Mutating a helical minibinder against an algal ubiquitin-like domain

The starting design was a helical minibinder of 91 residues that could not be placed with confidence anywhere on its target, a ubiquitin-like domain-containing protein from Chlamydomonadales. All structures and binding effects here were computed, and would need experiments to confirm them.

Target sequence: MDEGESINVRFRHAAGDLGPFAFSEASSVQVLKDKVFAEWPKDGLWSKEPPSQPADVRLIISGKFLDSAKQLKEYKRDMGEVKPDTVVTMLVHIRPQPAPTKQQGTQTPQKQEQKGCGCIIC

Starting binder sequence: MSKKKKKDDDDVEEFVQFILQLPEKMKHSDKKARKYQLDFLKETVRQFGGAVKEFFEEIMKKAEDIAELAELLEKNEDKLRELIREFFKSK

A model of the two together, with the target as the first chain:
């Protein structure tokens, strides 16, 4: 039996869902924001308003924005009944980014973004 | 030490702007994007529950399409803001 120390969380955004991912209930909200940022897809609807940094990720449960410094367990009452196989859904809002400076030279944008993306070492 | 009132006011405004602006984005989105955007909006409203949910559902019933939804929400911005503000006060 899993201890009550792990919570499965699905992140819902206007572009789609991410997860679910498992987090310790003692994880800070910052850890969740880091995960959402790291897993943010780079194509389709997800690329229209991507976060520039983890802090741009705003997480919401039961109408409350989660405080980055708090732990998930502090929000357990907002999650309803959480069992080992329950998936808690959080909403994700991305803070608007300022428009980039116009850099319209003919310097083609780069076509180089992939470096092998080793960050997912799965 | 939390400045709860100030934080709540910022959160209220963020939600109001989100709810007002998303239908405008949906007007320019393809059918697949609109489905996700609408589902996200409905879920956001559902999490507030209560008067906010009832208000939004009434607007949804009156609106025949996305353009009308956006127009009705803009016309009722003050009511939406008041209801969301009341939600944060009760929490």
């Amino acid at each position: 039996m899993d201890e009550g120390e792990s919570i499965n969380v699905r992140f819902r955004h206007a572009a789609g869902d991410l997860g679910p991912f498992a987090f310790s209930e003692a994880s800070s909200v910052q850890v969740l924001k880091d995960k959402v940022f790291a897993e943010w897809p780079k194509d389709g609807l997800w690329s229209k308003e991507p976060p520039s940094q983890p802090a741009d990720v705003r997480l919401i449960i039961s109408g409350k924005f989660l405080d980055s410094a708090k732990q998930l367990k502090e929000y357990k009452r907002d999650m309803g009944e959480v069992k080992p196989d329950t998936v808690v859904t959080m909403l994700v809002h991305i803070r608007p980014q300022p428009a980039p400076t116009k850099q319209q030279g003919t310097q083609t944008p780069q076509k180089q973004e992939q470096k092998g993306c080793g960050c997912i070492i799965c | 030490m939390s400045k709860k009132k100030k934080k709540d006011d910022d959160d209220v405004e963020e939600f109001v702007q989100f709810i007002l602006q998303l239908p405008e984005k949906m007007k320019h989105s393809d059918k697949k994007a609109r489905k996700y955007q609408l589902d996200f909006l409905k879920e956001t409203v559902r999490q507030f529950g209560g008067a906010v949910k009832e208000f939004f559902e009434e607007i949804m019933k009156k609106a025949e399409d996305i353009a009308e939804l956006a127009e009705l929400l803009e016309k009722n911005e003050d009511k939406l803001r008041e209801l969301i503000r009341e939600f944060f006060k009760s929490k």

Every mutation was made in the binder, and each mutant was compared with the parent sequence, meaning the best design up to that point.

The first mutant combined Glu14 to Phe in helix 1, Gln47 to Arg in helix 2 and Phe87 to Leu in helix 4, and was predicted to be less able to bind. Neither it nor the parent had a reliable position on the target, so no contact could be blamed.

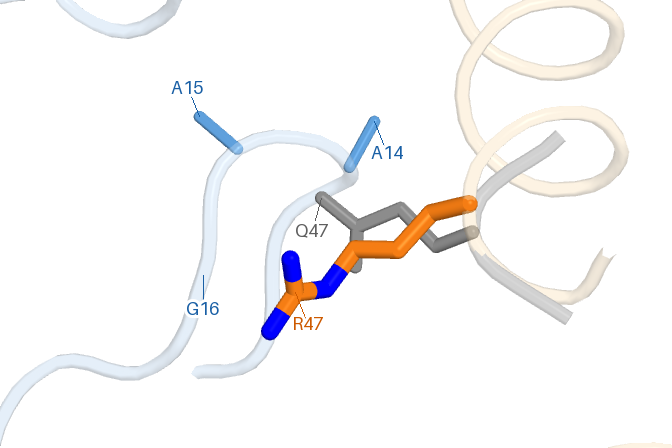
Gln47 to Arg near target Ala14, Ala15 and Gly16, with the parent laid onto the mutant's pose, the old side chain gray, the new one orange and target residues blue. The close-ups each come from a single predicted structure, whose polar contacts are dashed; the description keeps to bonds found in a majority of the models.

With Phe18 to His in helix 1, Phe40 to Ile in helix 2 and Lys89 to Leu in helix 4, computed binding worsened. Two hydrophobic rings were lost, but the placement stayed uncertain and their roles could not be read.

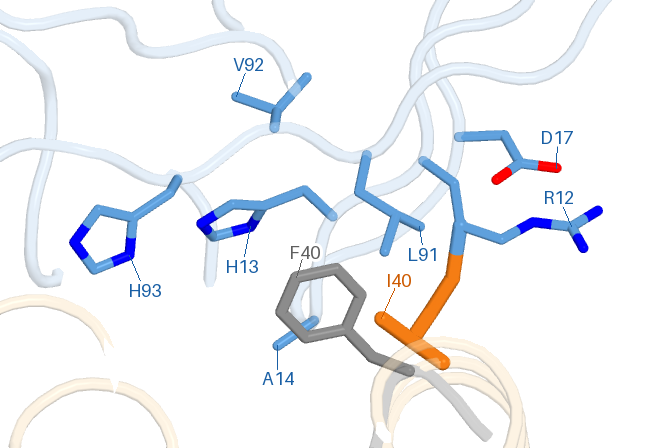
Binder Phe40 to Ile near target Arg12, His13, Ala14 and Leu91.

Tyr36 to Asp, in helix 2, sent predicted binding down. A broad aromatic side chain gave way to a short, charged one that is costly to bury, though there were no dependable contacts to test that explanation.

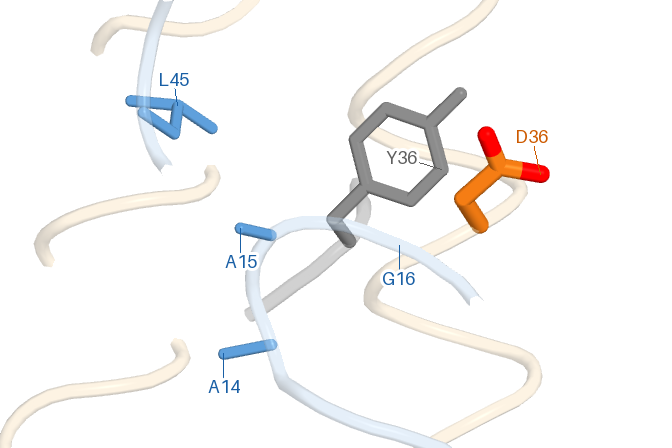
Binder Tyr36 to Asp near target Ala14, Ala15, Gly16 and Leu45.

Set against the parent sequence, Asp11 to Asn in helix 1 was about equal in modelled binding. Removing the charge while keeping the shape did not settle the binder on the target, and the mutation was not kept.

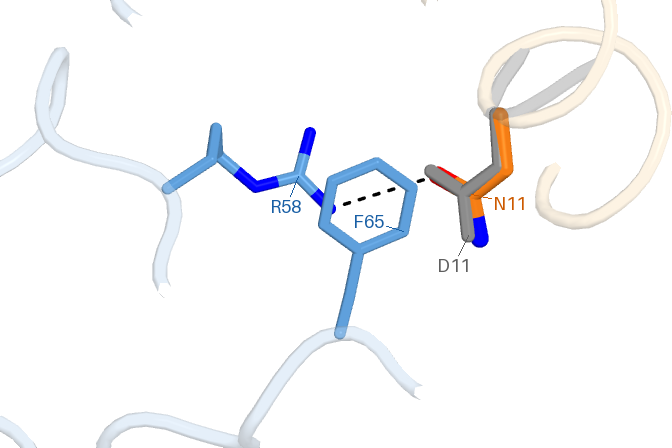
Binder Asp11 to Asn near target Arg58 and Phe65, with the parent laid onto the mutant's pose.

When Glu14 to Lys and Lys25 to Asp in helix 1 were applied with Ala33 to Tyr in helix 2, binding was expected to weaken. No clear interface emerged, and the two charge reversals could not be separated from the added bulk.

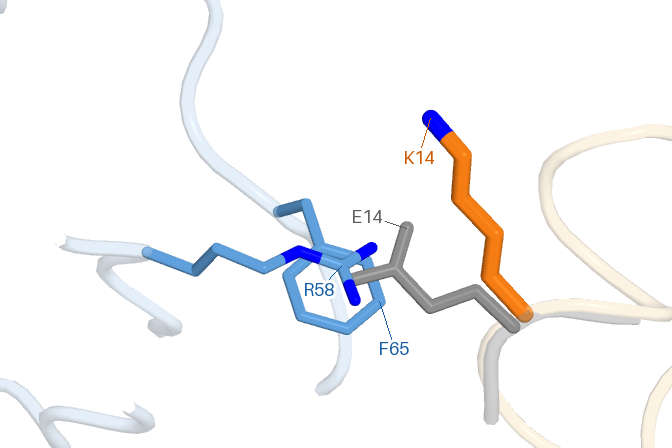
Binder Glu14 to Lys near target Arg58 and Phe65, with the parent laid onto the mutant's pose.

Glu14 to Asp, Phe15 to Ser and Gln47 to Trp were predicted to leave the binder about as able to bind as before. Yet a defined interface appeared. In helix 1, Asp14 formed a salt bridge with target Arg58 and lay against target Phe65, which Ser15 only grazed. In helix 2, Trp47 covered target Ile60, Ile61, Ser62 and Leu91. These contacts did not explain the lack of gain, and the starting design remained the parent.

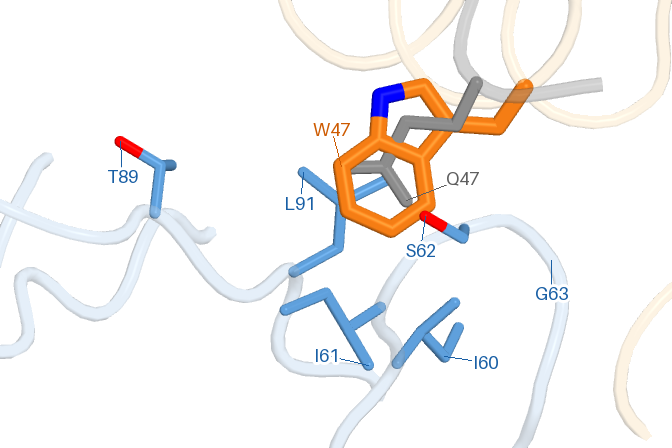
Binder Gln47 to Trp near target Ile60, Ile61, Ser62 and Leu91.

Modelled binding with Phe40 to Ala worsened. Cutting the side chain back to a methyl group may have removed useful hydrophobic surface from helix 2, but neither design was placed firmly enough to show it.

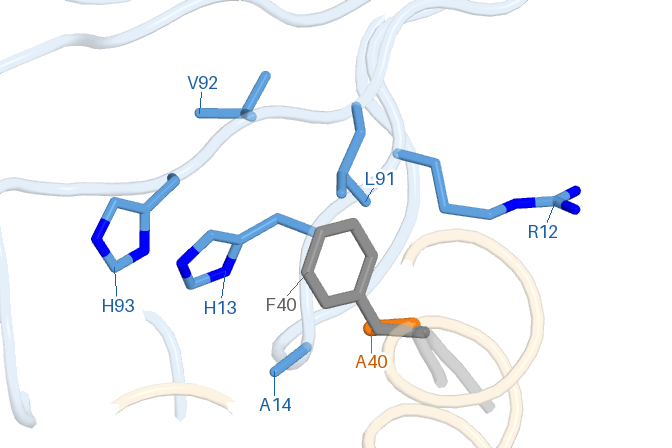
Binder Phe40 to Ala near target Arg12, His13, Ala14 and Leu91.

Phe18 to Tyr sent predicted binding sharply up. Where the parent had no settled position, the mutant docked with Tyr18 against target Ala14, Glu49 and His93, and hydrogen-bonded to that glutamate. Tyrosine adds only a hydroxyl, a good donor to a carboxylate, so this directional bond plausibly helped to locate helix 1 while preserving the ring's packing. The mutant became the parent sequence.

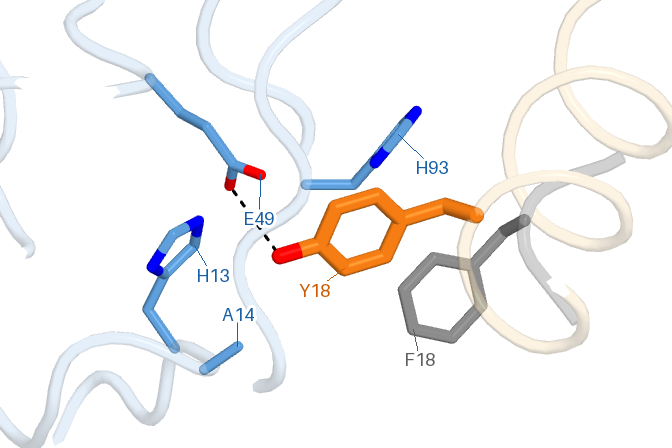
Binder Phe18 to Tyr near target His13, Ala14, Glu49 and His93.

Against this new parent, Phe88 to Tyr in helix 4 was inferior in computed binding. Phe88 had rested on target Gly63, whereas Tyr88 hydrogen-bonded to that residue's backbone. Elsewhere, binder Glu14 gained a salt bridge to target Arg58, but binder Asp11 lost its bridges to target Arg58 and Arg95. A hydroxyl must give up water to enter an interface, and here the new bond perhaps failed to repay that cost and the rearrangement.

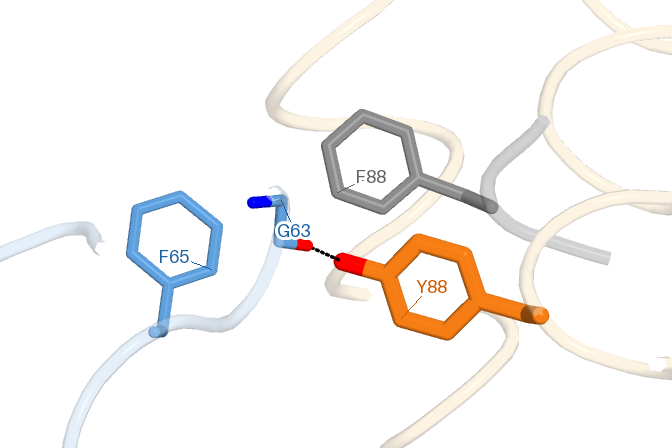
Binder Phe88 to Tyr near target Gly63 and Phe65.

When Phe40 to Ile, Thr44 to Val and Phe88 to Tyr were applied together, binding was expected to weaken. The binder shifted on the target. Ile40 kept target His13, Ala14 and Leu91 but lost the ring's contact with Arg12, and Val44, a turn along helix 2, only brushed the target Leu91 that threonine had packed against. Tyr88 again bonded to the backbone of target Gly63. Since that mutation had been unfavorable alone, the other two could not be judged separately.

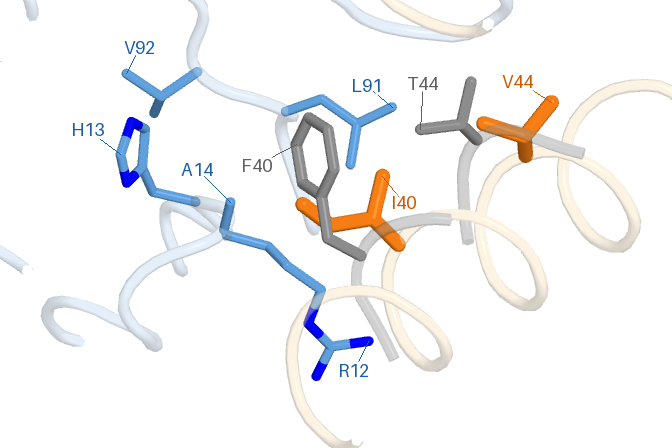
Binder Phe40 to Ile and Thr44 to Val near target Arg12, His13, Ala14 and Leu91.

Gln37 to Arg, in helix 2, was predicted to leave the ability to bind much the same. The longer arginine lay against target Ala14, which glutamine had scarcely reached, and binder Phe87 picked up target Ser62. The extra contact brought no clear benefit, and Gln37 stayed.

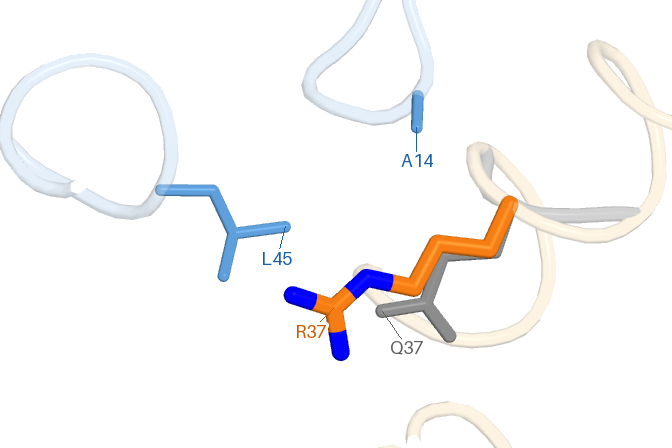
Binder Gln37 to Arg near target Ala14 and Leu45, with the parent laid onto the mutant's pose.

Computed binding with Ile66 to Pro worsened greatly. Ile66 had made no lasting contact with the target, yet the mutant lost its defined placement. Proline lacks a backbone amide hydrogen and restricts the chain, so it may have disturbed helix 4 or the fold supporting the interface.

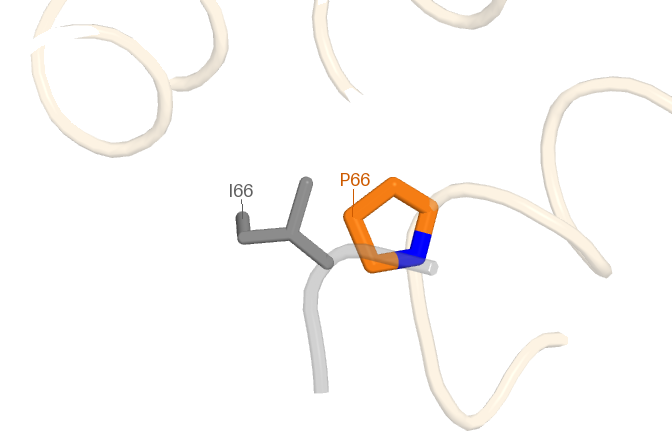
Binder Ile66 to Pro, with no target residue near enough to draw.

Glu43 to Asp, in helix 2, sent predicted binding steeply down. Glu43 had lain against target Arg12, Thr89 and Leu91, and with aspartate the binder could no longer be placed reliably. The charge was unchanged, which suggested that the reach and packing of one extra methylene mattered.

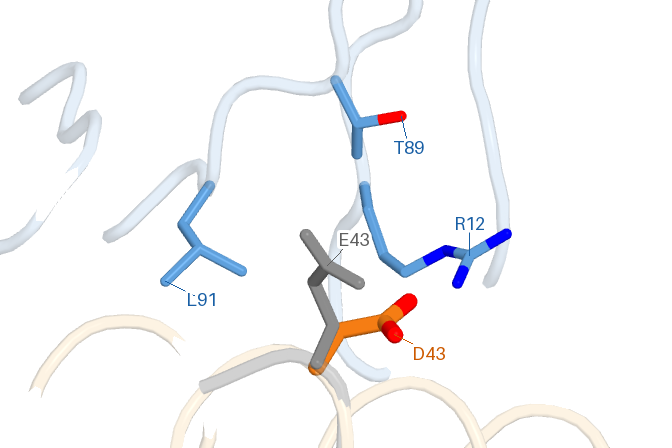
Binder Glu43 to Asp near target Arg12, Thr89 and Leu91, with the mutant laid onto the parent's pose.

Compared with the parent sequence, a mutant carrying Phe15 to Tyr, Leu22 to Ile and Tyr36 to Val was far inferior in modelled binding. In helix 1, Phe15 had nestled against target Ile60, Phe65 and His93, while Leu22 only skimmed target Ala14. Binder Tyr36 had covered target Ala15 and Gly16. No dependable interface survived. A hydroxyl in a largely nonpolar patch, or the loss of a ring over two small residues, could have been responsible.

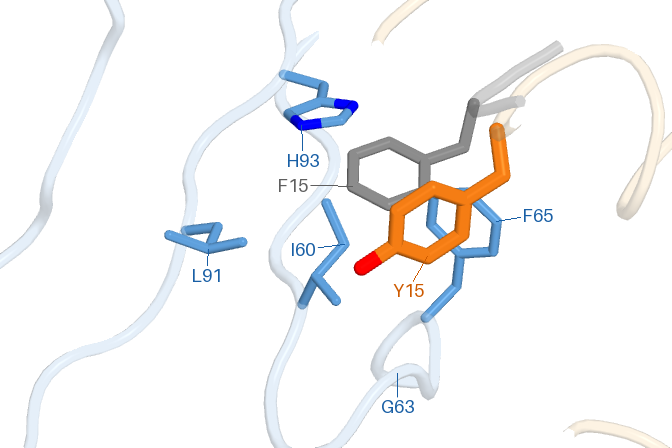
Binder Phe15 to Tyr near target Ile60, Phe65 and His93.

When Lys4 to His, Glu24 to Lys and Thr44 to Val were applied, binding was expected to strengthen. In helix 1, position 4 lost a faint contact with target Asp67, and position 24 had no steady partner before or after. Val44 sat on target Leu91 as threonine had, with a methyl in place of the hydroxyl, a plausible match for leucine. Binder Glu14 gained a salt bridge to target Arg58, while it and binder Asp11 lost theirs to target Arg95. No single mutation could be credited, especially as Val44 had also appeared in a poorer mutant. All three entered the parent sequence.

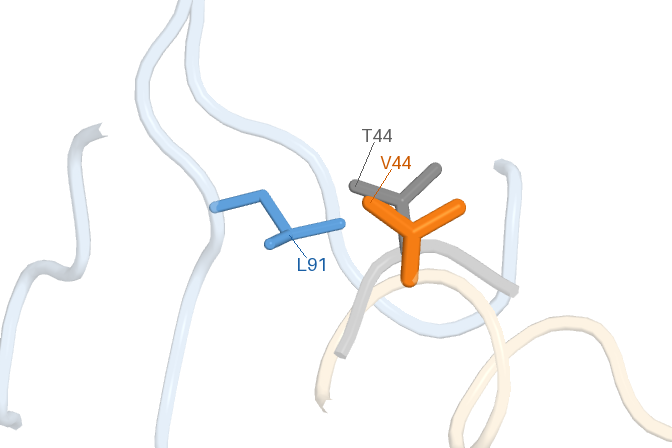
Binder Thr44 to Val beside target Leu91.

Ala33 to Val, Glu43 to Asn and Phe87 to His were predicted to leave the binder much less able to bind. Val33 kept alanine's contact with target Leu45, and His87 traded packing on target Gly63 for a hydrogen bond to its backbone. Asn43 lost target Thr89 and hardly reached target Arg12 and Leu91. This echoed the result with the similarly short aspartate, although the other mutations may have contributed.

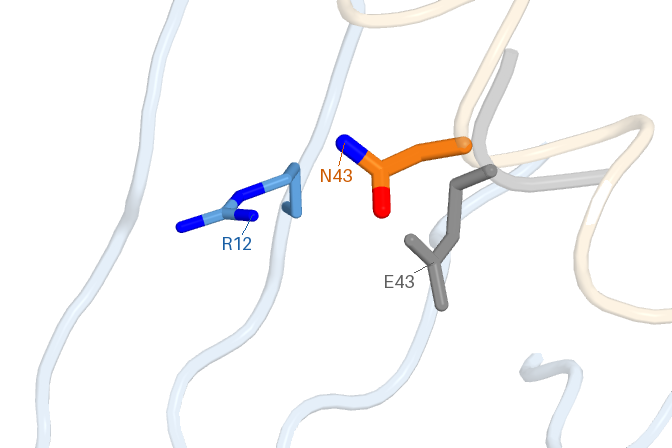
Binder Glu43 to Asn near target Arg12, with the parent laid onto the mutant's pose.

With Asp11 to Trp, Glu14 to Met and Phe40 to Asn, computed binding worsened severely. Both acids had formed salt bridges with target Arg58, and Phe40 had spanned target Arg12, His13, Ala14 and Leu91. The mutant had no settled position, probably because charge pairing and a broad nonpolar contact were removed at once.

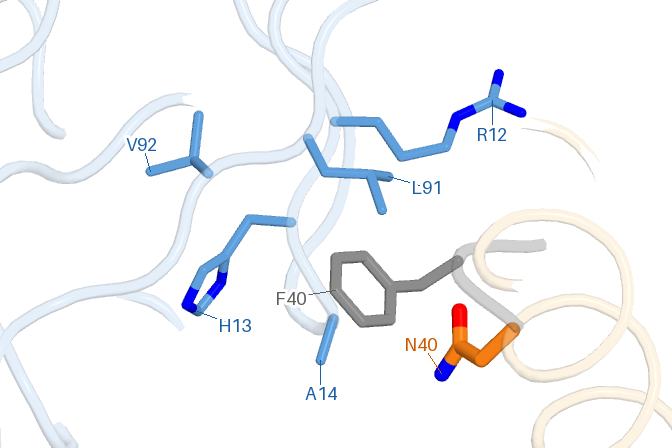
Binder Phe40 to Asn near target Arg12, His13, Ala14 and Leu91.

Phe87 to Val sent predicted binding up. The ring had leaned on target Gly63, which the smaller valine only just reached, and binder Tyr18 lost its packing against target Glu49 while keeping the hydrogen bond. The contacts did not explain the gain. Val87 was carried into the parent sequence.

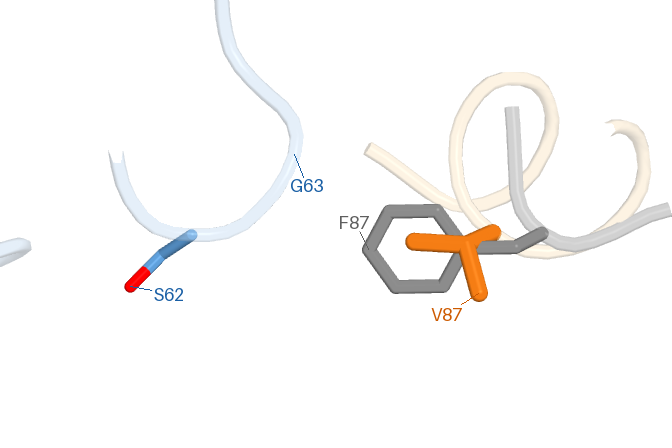
Binder Phe87 to Val near target Ser62 and Gly63.

Set against that parent, Gln37 to Arg, Phe40 to Ile and Glu86 to Gln gave far inferior modelled binding. Arg37 again made fuller contact with target Ala14, and position 86 in helix 4 had no steady partner either way. Ile40 lost the ring's contact with target Leu91, as did binder Val44 and Gln47 with the same leucine. Uncovering it was a plausible cause, though no mutation was isolated here.

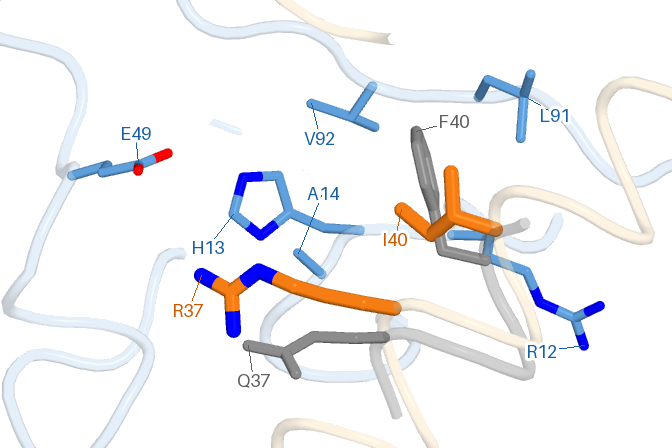
Binder Phe40 to Ile and Gln37 to Arg near target Arg12, His13, Ala14 and Leu91.

The best design overall therefore carried Lys4 to His, Phe18 to Tyr, Glu24 to Lys, Thr44 to Val and Phe87 to Val. It had a confidently modelled interface and was predicted to bind far better than the start.

Final binder sequence: MSKHKKKDDDDVEEFVQYILQLPKKMKHSDKKARKYQLDFLKEVVRQFGGAVKEFFEEIMKKAEDIAELAELLEKNEDKLRELIREVFKSK

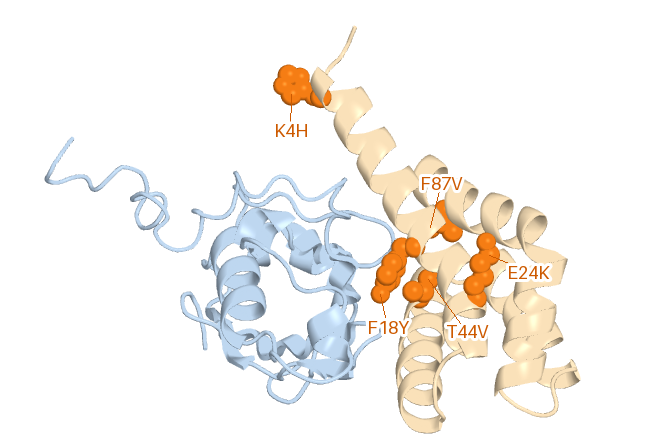
The final complex, with the target pale blue, the binder pale orange and side chains that differ from the start as orange spheres.

On binder helix 1, the predictions favored above all a tyrosine at position 18, hydrogen-bonded to target Glu49 and resting on target His93. Beside it, binder Phe15 covered target Ile60 and His93. Complementary charges flanked these rings, with binder Asp11 and Glu14 paired to target Arg58 and binder Lys25 to target Glu49, although the worth of each pair was not established.

On helix 2, they favored keeping target Leu91 covered by an aromatic Phe40, a long Glu43, a compact Val44 and Gln47, which also hydrogen-bonded to the backbone of target Ser62 and Thr89. Binder Tyr36 supplied a broad ring over target Ala15 and Gly16. On helix 4, near target Gly63, they preferred valine to phenylalanine at position 87, and phenylalanine to tyrosine at 88. The changes to avoid, by these predictions, were shortening binder Glu43, putting proline at position 66, and giving up the rings at positions 36 and 40, since every mutant lacking either ring fared worse.